The target is serine-threonine kinase receptor-associated protein, a WD40-repeat protein, represented here by part of its chain. The site combines a largely nonpolar patch on its strands with surrounding loops rich in acidic residues. The binder is a nanobody, numbered sequentially along its chain rather than by an antibody scheme.

Target sequence: MSHPLKPILLQGHERSITQIKYNREGDLIFSVAKDTVANVWYSVNGERLGTYNGHTGALWCVDCDWDTKNVLTGSADNSCRLWDCETAHQLFWMIV

Starting nanobody: EVQLVESGGGLVQAGGSLRLSCVASGITLRHRYLAWYRQPPGNERDWVATIIFHSADYADSVKGRFTVSRDNAKNTLYLQMNSLEPEDTATYYCWDRRNDIWGQGTLVTVSS

Predicted starting complex, target first:
């Protein structure tokens, strides 16, 4: 083997990542961490495409819908929130 | 079945403007890596512009004059071309990277 794989640095989380998921088509990656943000990345080159801001506690889970239109996040701030994937606008939230 | 159909090409005088459209069917353009290419007469296809989400990139020759955009509601990719020069004469194609699908092309002719 002549060359080791070179990692791509995904800068955007200050704390440990708690979950990472592809969308269905595999061209986007969603990440959440013990910080207060969720990020979306282009899977091919690691470019950060957006950040979902609004949570006030650690994030534990993330997913997107079948058509990659919306993103759902869950947090230690006792809420789950729904976001527009492309614009990062918060659409809805529930207190649990 | 995935299809891309370009339109909006035509004859325009130097300094003029055109807006090209690329309408998609069979796929949703919302989050796709999409590009415009052009093929001048007798030459190879050259890259023009790329868009994914809100991030766009341009060839140096068109930077500041061309703008790529996407209307997700109309499932349409646009190329706004301003300050056109005779060197911009070409057949313009849209491209969807994921499926490696090209449109049929739309001819732009810029007269001096």
């Amino acid at each position: 083997m002549s060359h080791p794989l070179k990692p791509i640095l995904l800068q955007g989380h200050e704390r440990s990542i708690t979950q990472i998921k592809y969308n269905r088509e595999g061209d986007l990656i969603f990440s959440v961490a013990k910080d207060t943000v969720a990020n979306v990345w282009y899977s091919v080159n690691g470019e950060r495409l957006g950040t979902y801001n609004g949570h006030t506690g650690a994030l534990w889970c993330v997913d997107c819908d079948w058509d990659t239109k919306n993103v759902l996040t869950g947090s230690a701030d006792n809420s789950c929130r729904l976001w527009d994937c492309e614009t990062a606008h918060q659409l809805f939230w529930m207190i649990v | 079945e995935v299809q891309l159909v370009e339109s909006g090409g035509g004859l325009v005088q130097a300094g003029g403007s055109l807006r090209l459209s690329c309408v998609a069917s069979g796929i949703t353009l919302r989050h796709r890596y999409l590009a415009w290419y052009r093929q001048p007469p007798g030459n190879e296809r050259d890259w023009v512009a790329t868009i994914i989400f809100h991030s766009a990139d341009y060839a140096d020759s068109v930077k500041g004059r061309f703008t790529v955009s996407r209307d997700n509601a109309k499932n349409t990719l646009y190329l706004q071309m301003n300050s056109l020069e005779p060197e911009d004469t070409a057949t313009y194609y849209c491209w969807d990277r994921r499926n490696d699908i090209w449109g049929q092309g739309t001819l732009v002719t810029v007269s001096s």

Every structure and binding outcome described here is computed, not measured. Each mutant is made from, and compared with, the best design so far, called the incumbent.

The target's strands contribute L28, V40, Y42 and L49 to the site, while its loops contribute the acidic E25, D27, E47 and E86, along with T68, K69 and C85. The starting nanobody, the first incumbent, approaches mainly through its CDR1 and CDR2 loops.

## Mutant 1: R32Y and F53W

Relative to the incumbent, R32Y in CDR1 with F53W in CDR2 weakens the predicted association. Binder R32 forms a salt bridge with target E25, and binder F53 lies against target L28, V40, L49, C85 and E86. Tyrosine removes the charge and tryptophan enlarges the ring. Either could be responsible, and the mutant has no reliable pose to distinguish them.

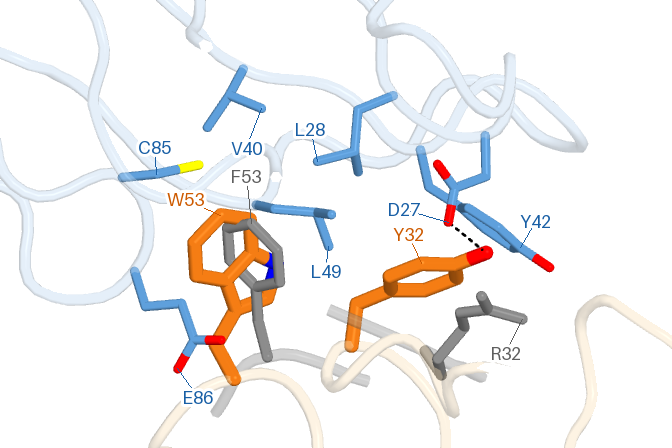
F53W and R32Y with target residues including D27, L28, V40 and L49; old side chains are gray, new ones orange and target residues blue. In every panel, a dashed line is a polar contact in that particular model; only those that persist from model to model count as bonds in the text.

## Mutant 2: S55K and N99R

The binder bearing S55K in CDR2 and N99R in CDR3 is predicted to engage the target more tightly than the incumbent does. Binder S55 only grazes target E47, whereas the longer, positive lysine rests against it and forms a salt bridge. Position 99 makes no persistent contact before or after, and binder H31 loses its hydrogen bond to target E25. Added positive charge plausibly suits this acidic surface, although neither mutation is tested alone. Both are carried forward.

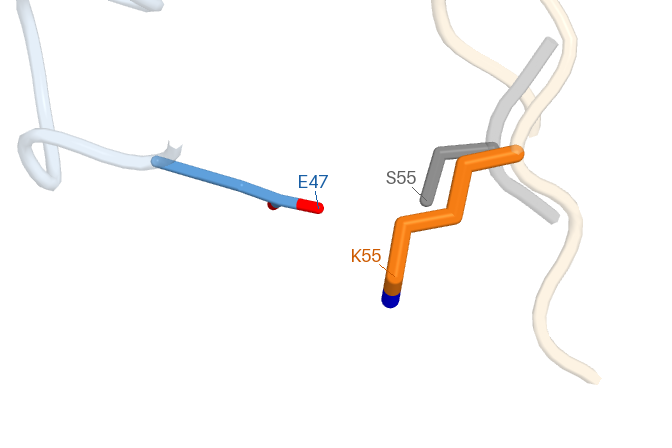
S55K with target E47.

## Mutant 3: R32K

R32K in CDR1 brings a large gain in predicted affinity. Lysine preserves the salt bridge to target E25 and adds contact with target D27. Next door, binder H31 gains hydrogen bonds to target E86 and the backbone of target T68, and settles against target C85. Framework N72 of the binder gives up its hydrogen bond to target E86. The slimmer cation may let the loop seat better while keeping its charge pair. This mutant becomes the incumbent.

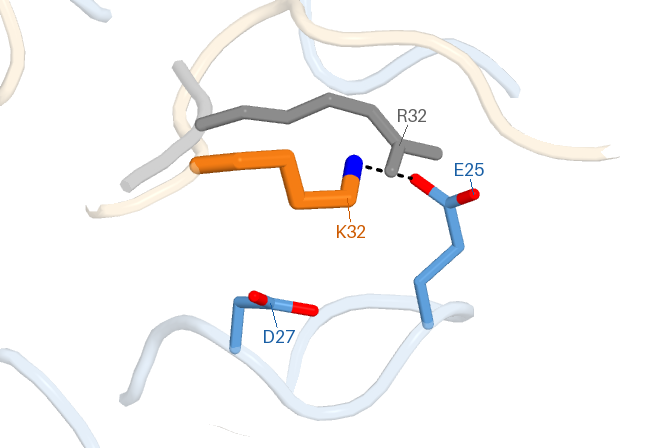
R32K with target E25 and D27.

## Mutant 4: I27R

I27R in CDR1 greatly weakens the predicted association. The isoleucine scarcely reaches target E25. Arginine forms a salt bridge with it, but also approaches the like charge of target R24, and binder H31 loses the contacts it has just gained with target T68, C85 and E86. Repulsion and a shifted loop probably outweigh the new charge pair.

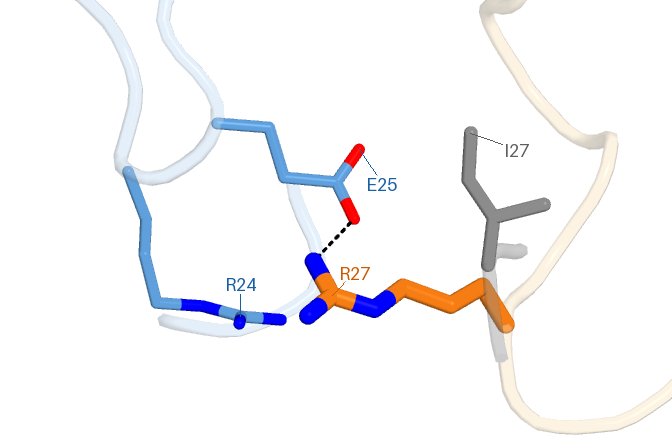
I27R with target R24 and E25.

## Mutant 5: K32N

With K32N, the binder is expected to engage the target far less tightly than the incumbent does. Short, neutral asparagine loses the salt bridge to target E25 and only brushes target D27. Binder H31 again loses its hydrogen bond to the target T68 backbone and its contacts with target C85 and E86. Polarity alone appears insufficient at position 32.

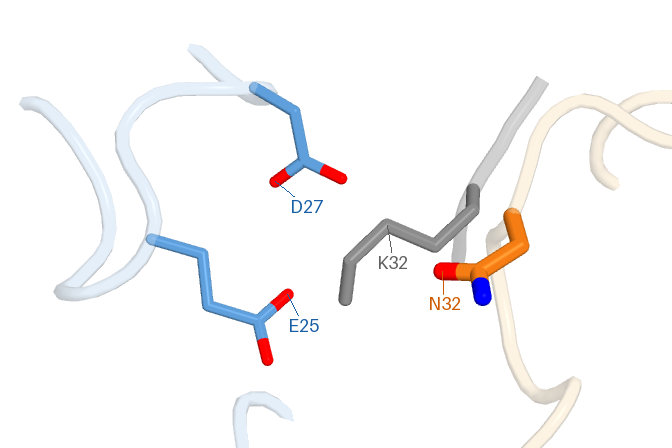
K32N with target E25 and D27.

## Mutant 6: K32M

K32M gives a large loss of predicted affinity. Methionine approximates the length and flexibility of lysine without its charge, yet it makes only a glancing contact with target D27 and cannot form the salt bridge to target E25. Binder H31 shifts from target C85 and E86 toward target E25 and D27. Taken with the arginine and asparagine results, this suggests that position 32 needs both positive charge and the shape of lysine.

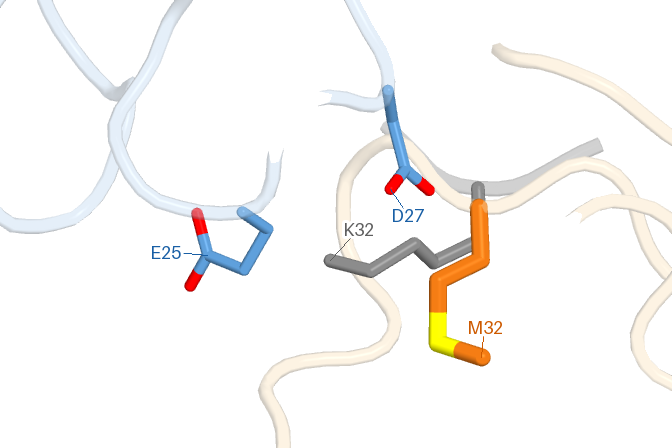
K32M with target E25 and D27.

## Mutant 7: H31Y and F53I

Relative to the incumbent, H31Y in CDR1 with F53I in CDR2 weakens the modelled association. The tyrosine hydrogen-bonds to target N23 and E25, and its backbone to target E86, but it lacks histidine's bond to the target T68 backbone and contact with target C85. Isoleucine keeps contact with target L49 and E86 while losing L28, V40 and C85. The new polar contacts may not repay the reduced nonpolar coverage, though the two effects cannot be separated.

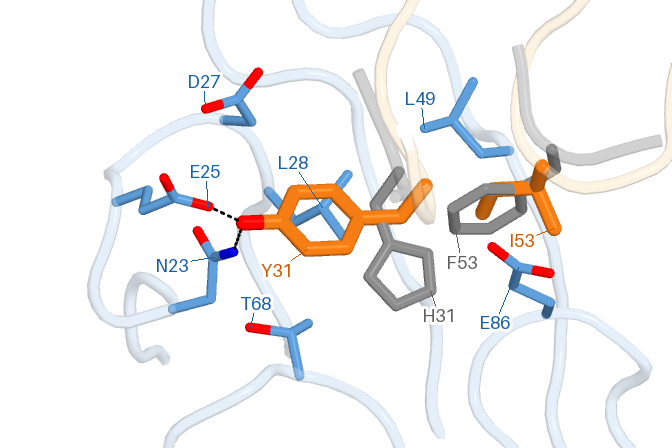
H31Y and F53I with target residues including N23, E25, L28, L49 and E86.

## Mutant 8: I52Q and R97Y

The binder bearing I52Q in CDR2 and R97Y in CDR3 is predicted to bind far less tightly than the incumbent. Glutamine retains isoleucine's contact with target L49 and adds target Y42, while tyrosine, like the arginine it replaces, lies against target Y42. Binder H31 loses contacts around target T68, C85 and E86. Placing an amide on a nonpolar patch may be costly, as may removing a positive charge.

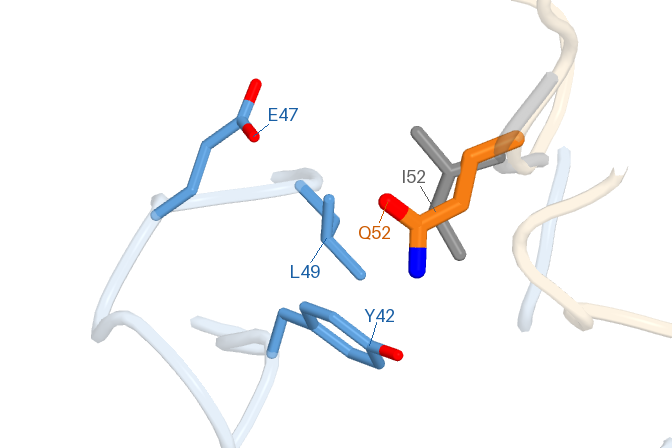
I52Q with target Y42, E47 and L49.

## Mutant 9: R97S

R97S on its own yields a loss of predicted affinity. Serine still touches target Y42 and adds a hydrogen bond to it. However, binder H31 trades its hydrogen bonds with target T68 and E86 for one with target E25, and leaves target C85. Arginine's length or charge may help hold the overall pose in a way that a small hydroxyl side chain cannot.

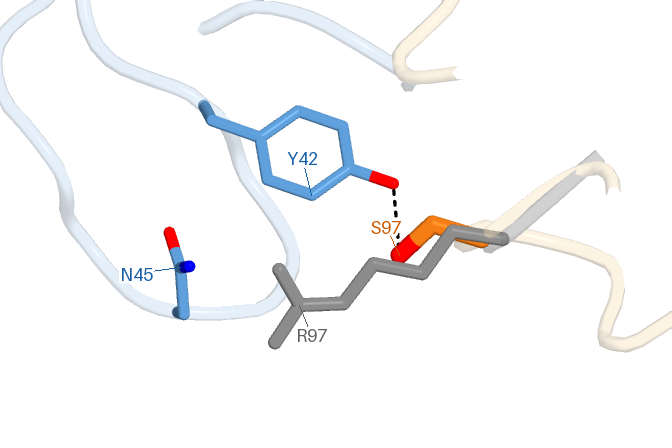
R97S with target Y42 and N45.

## Mutant 10: I52M and R97S

Combining I52M with R97S sharply weakens the predicted association. Methionine touches both target Y42 and L49, where isoleucine touches only L49, and serine again hydrogen-bonds to target Y42. Binder R99 loses a salt bridge that it makes with target D27 in the incumbent. Since R97S alone costs less, methionine probably adds to the loss, perhaps because branched isoleucine fits more snugly.

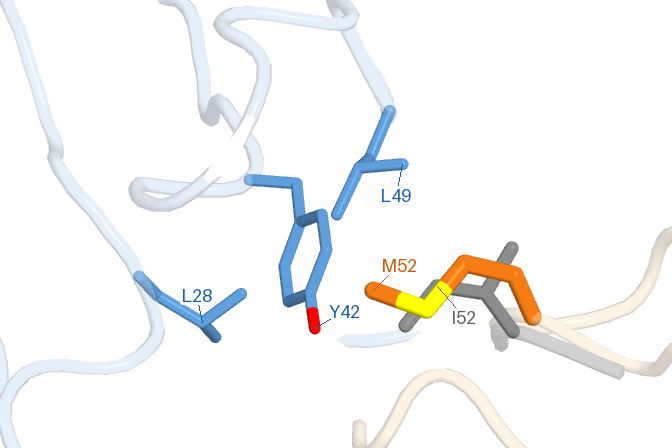
I52M with target L28, Y42 and L49.

## Mutant 11: R30V and Y33V

With R30V and Y33V, both in CDR1, the binder is expected to engage the target much less tightly. Binder R30 lies against target K69 despite their like charges, and binder Y33 against target Y42. Valine removes that possible repulsion, but it also shortens both side chains and introduces branching near the backbone. No dependable pose emerges, so the cause remains unresolved.

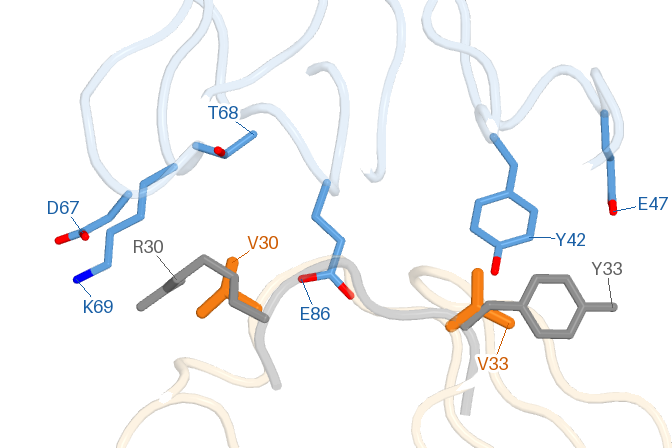
R30V and Y33V with target residues including Y42, K69 and E86.

## Mutant 12: T28G and Y33M

T28G and Y33M, also in CDR1, produce a gain in predicted affinity. Position 28 of the binder only skims target E25 before and after, and methionine takes over tyrosine's contact with target Y42. Binder R97 moves from target Y42 to target N45. These small changes do not clearly explain the gain, although glycine may relax the loop or flexible methionine may fit better. Both mutations pass into the new incumbent.

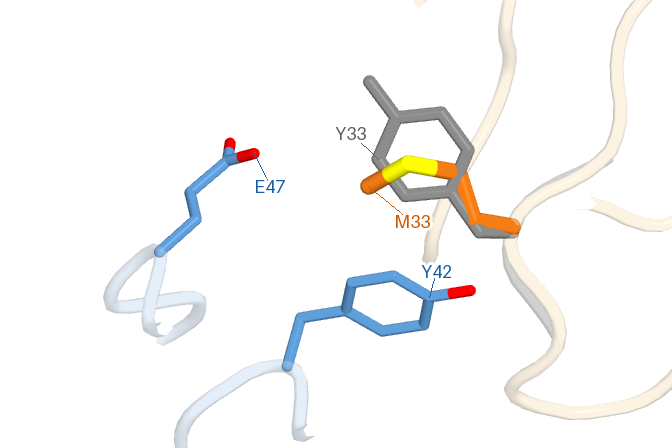
Y33M with target Y42 and E47.

## Mutant 13: F53A

Relative to the incumbent, F53A greatly weakens the predicted association. The phenyl ring spans target L28, V40 and L49 and touches target E86. With only a methyl group in its place, the binder has no reliable pose. This single mutation suggests that covering the nonpolar patch anchors the interface.

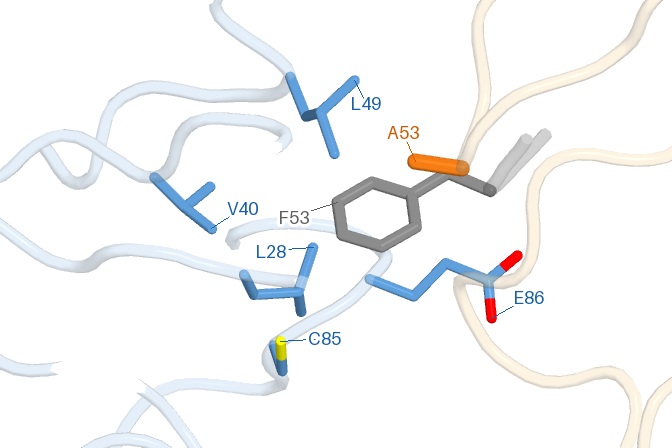
F53A with target L28, V40, L49, C85 and E86.

## Mutant 14: I52L and F53L

The binder bearing I52L and F53L is predicted to engage the target far less tightly than the incumbent does, and its placement becomes uncertain. In the incumbent, both positions meet target L49, and binder F53 extends to target L28 and V40. Leucine keeps them nonpolar but moves one branch point and removes the flat ring. Shape therefore seems to matter as well as hydrophobicity, at one position or both.

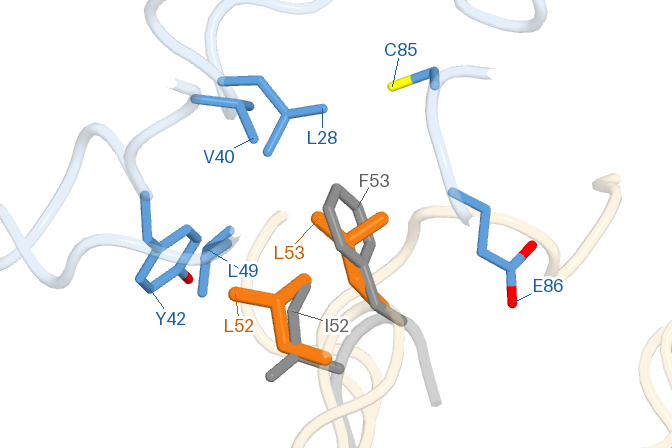
F53L and I52L with target residues including L28, V40, Y42 and L49.

## Mutant 15: K32E and H54L

K32E in CDR1 with H54L in CDR2 causes a large loss of predicted affinity and leaves no well-defined pose. Glutamate would put negative charge where lysine meets target E25 and D27, and leucine would replace a polar ring lying against target E86. Charge reversal is a likely cause, given the other results at position 32, but the effect of H54L alone is unknown.

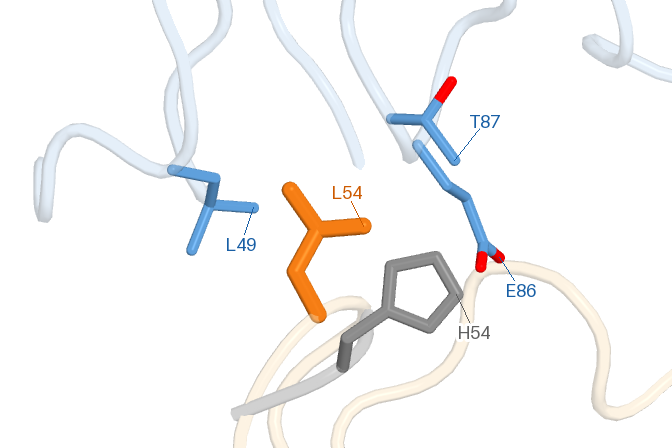
H54L, laid onto the earlier design's pose, with target L49, E86 and T87.

## Mutant 16: F53K

F53K severely weakens the modelled association, and the binder cannot be placed with confidence. Lysine could in principle pair with target E86, but it would bring a charge to the patch of target L28, V40 and L49 that phenylalanine covers. The loss of the ring and the cost of stripping water from an amine probably outweigh any attraction.

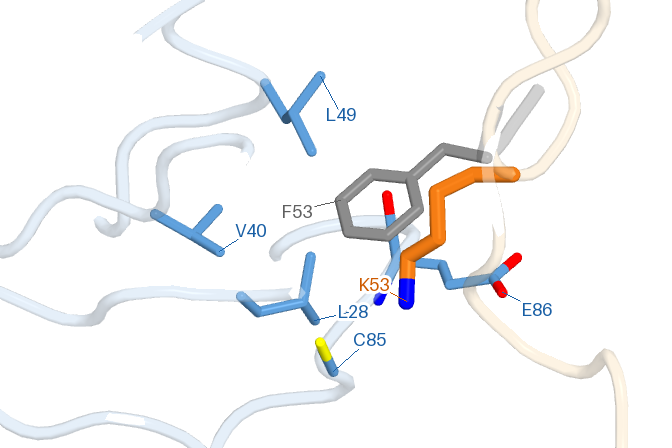
F53K, laid onto the earlier design's pose, with target L28, V40, L49, C85 and E86.

## Mutant 17: H31Q and K55V

With H31Q in CDR1 and K55V in CDR2, the binder is expected to bind far less tightly, and no trustworthy pose results. In the incumbent, binder H31 nestles among target L28, T68, C85 and E86, hydrogen-bonding to E86 and the T68 backbone. Binder K55, despite its earlier salt bridge, now has no lasting contact. Position 31 is thus the likelier source of the loss, though this pair cannot establish it.

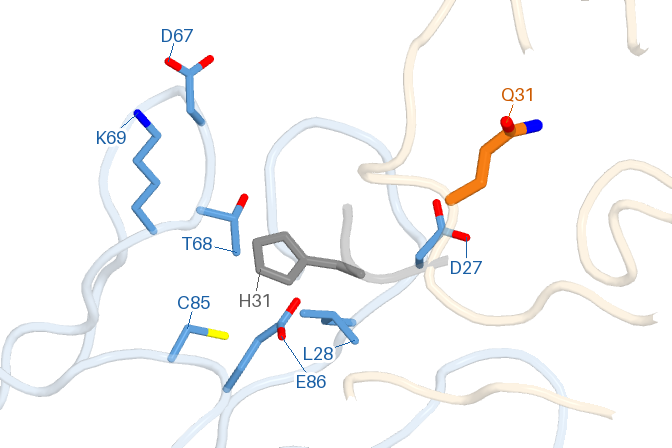
H31Q, laid onto the earlier design's pose, with target residues including L28, T68, C85 and E86.

## Mutant 18: H31Q

H31Q alone gives a large loss of predicted affinity, again without a reliable pose, so K55V is not needed to explain the preceding result. Glutamine can donate and accept hydrogen bonds, but it lacks the rigid ring. Histidine probably succeeds by presenting its polar atoms to target T68 and E86 while its ring rests against target L28 and C85.

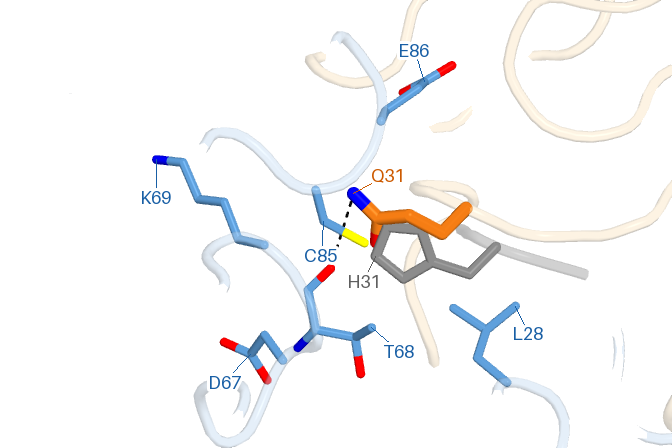
H31Q with target residues including L28, T68, C85 and E86.

## What the target wants

The best design overall is mutant 12, which carries T28G, R32K, Y33M, S55K and N99R. Its predicted binding is far better than that of the starting nanobody, and its modelled interface is moderately confident.

Final nanobody: EVQLVESGGGLVQAGGSLRLSCVASGIGLRHKMLAWYRQPPGNERDWVATIIFHKADYADSVKGRFTVSRDNAKNTLYLQMNSLEPEDTATYYCWDRRRDIWGQGTLVTVSS

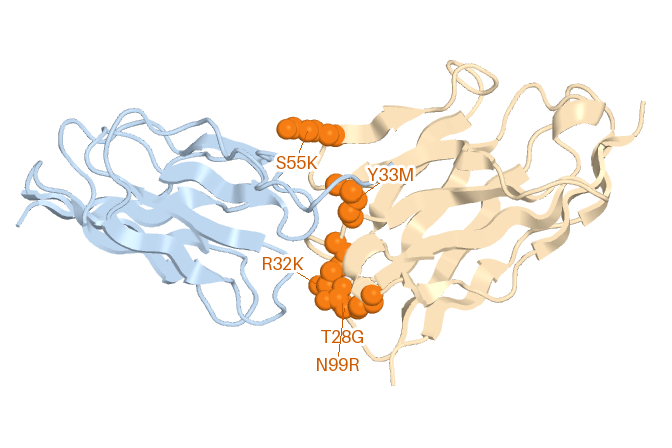
The final complex, with the target pale blue, the binder pale orange and side chains that differ from the start as orange spheres.

The predictions favor a nonpolar anchor flanked by well-placed polar groups. Binder positions 31, 32 and 53 have the clearest support from single mutations. Position 53 favors phenylalanine over target L28, V40 and L49. Position 32 favors lysine beside target E25 and D27, and position 31 favors histidine between target T68 and E86.

Evidence for the supporting positions is less direct. The best design has isoleucine at 52 against target L49 and methionine at 33 against target Y42. In CDR3, arginine is preferred to serine at 97, the untested R98 hydrogen-bonds to the backbone of target E25 and G26, and R99 pairs with target D27.

The predictions argue against shrinking or charging position 53, removing the charge at 32, and placing arginine at 27, near target R24. An extra salt bridge or hydrogen bond is not sufficient grounds for a mutation, especially when it comes at the expense of the contacts made by binder H31.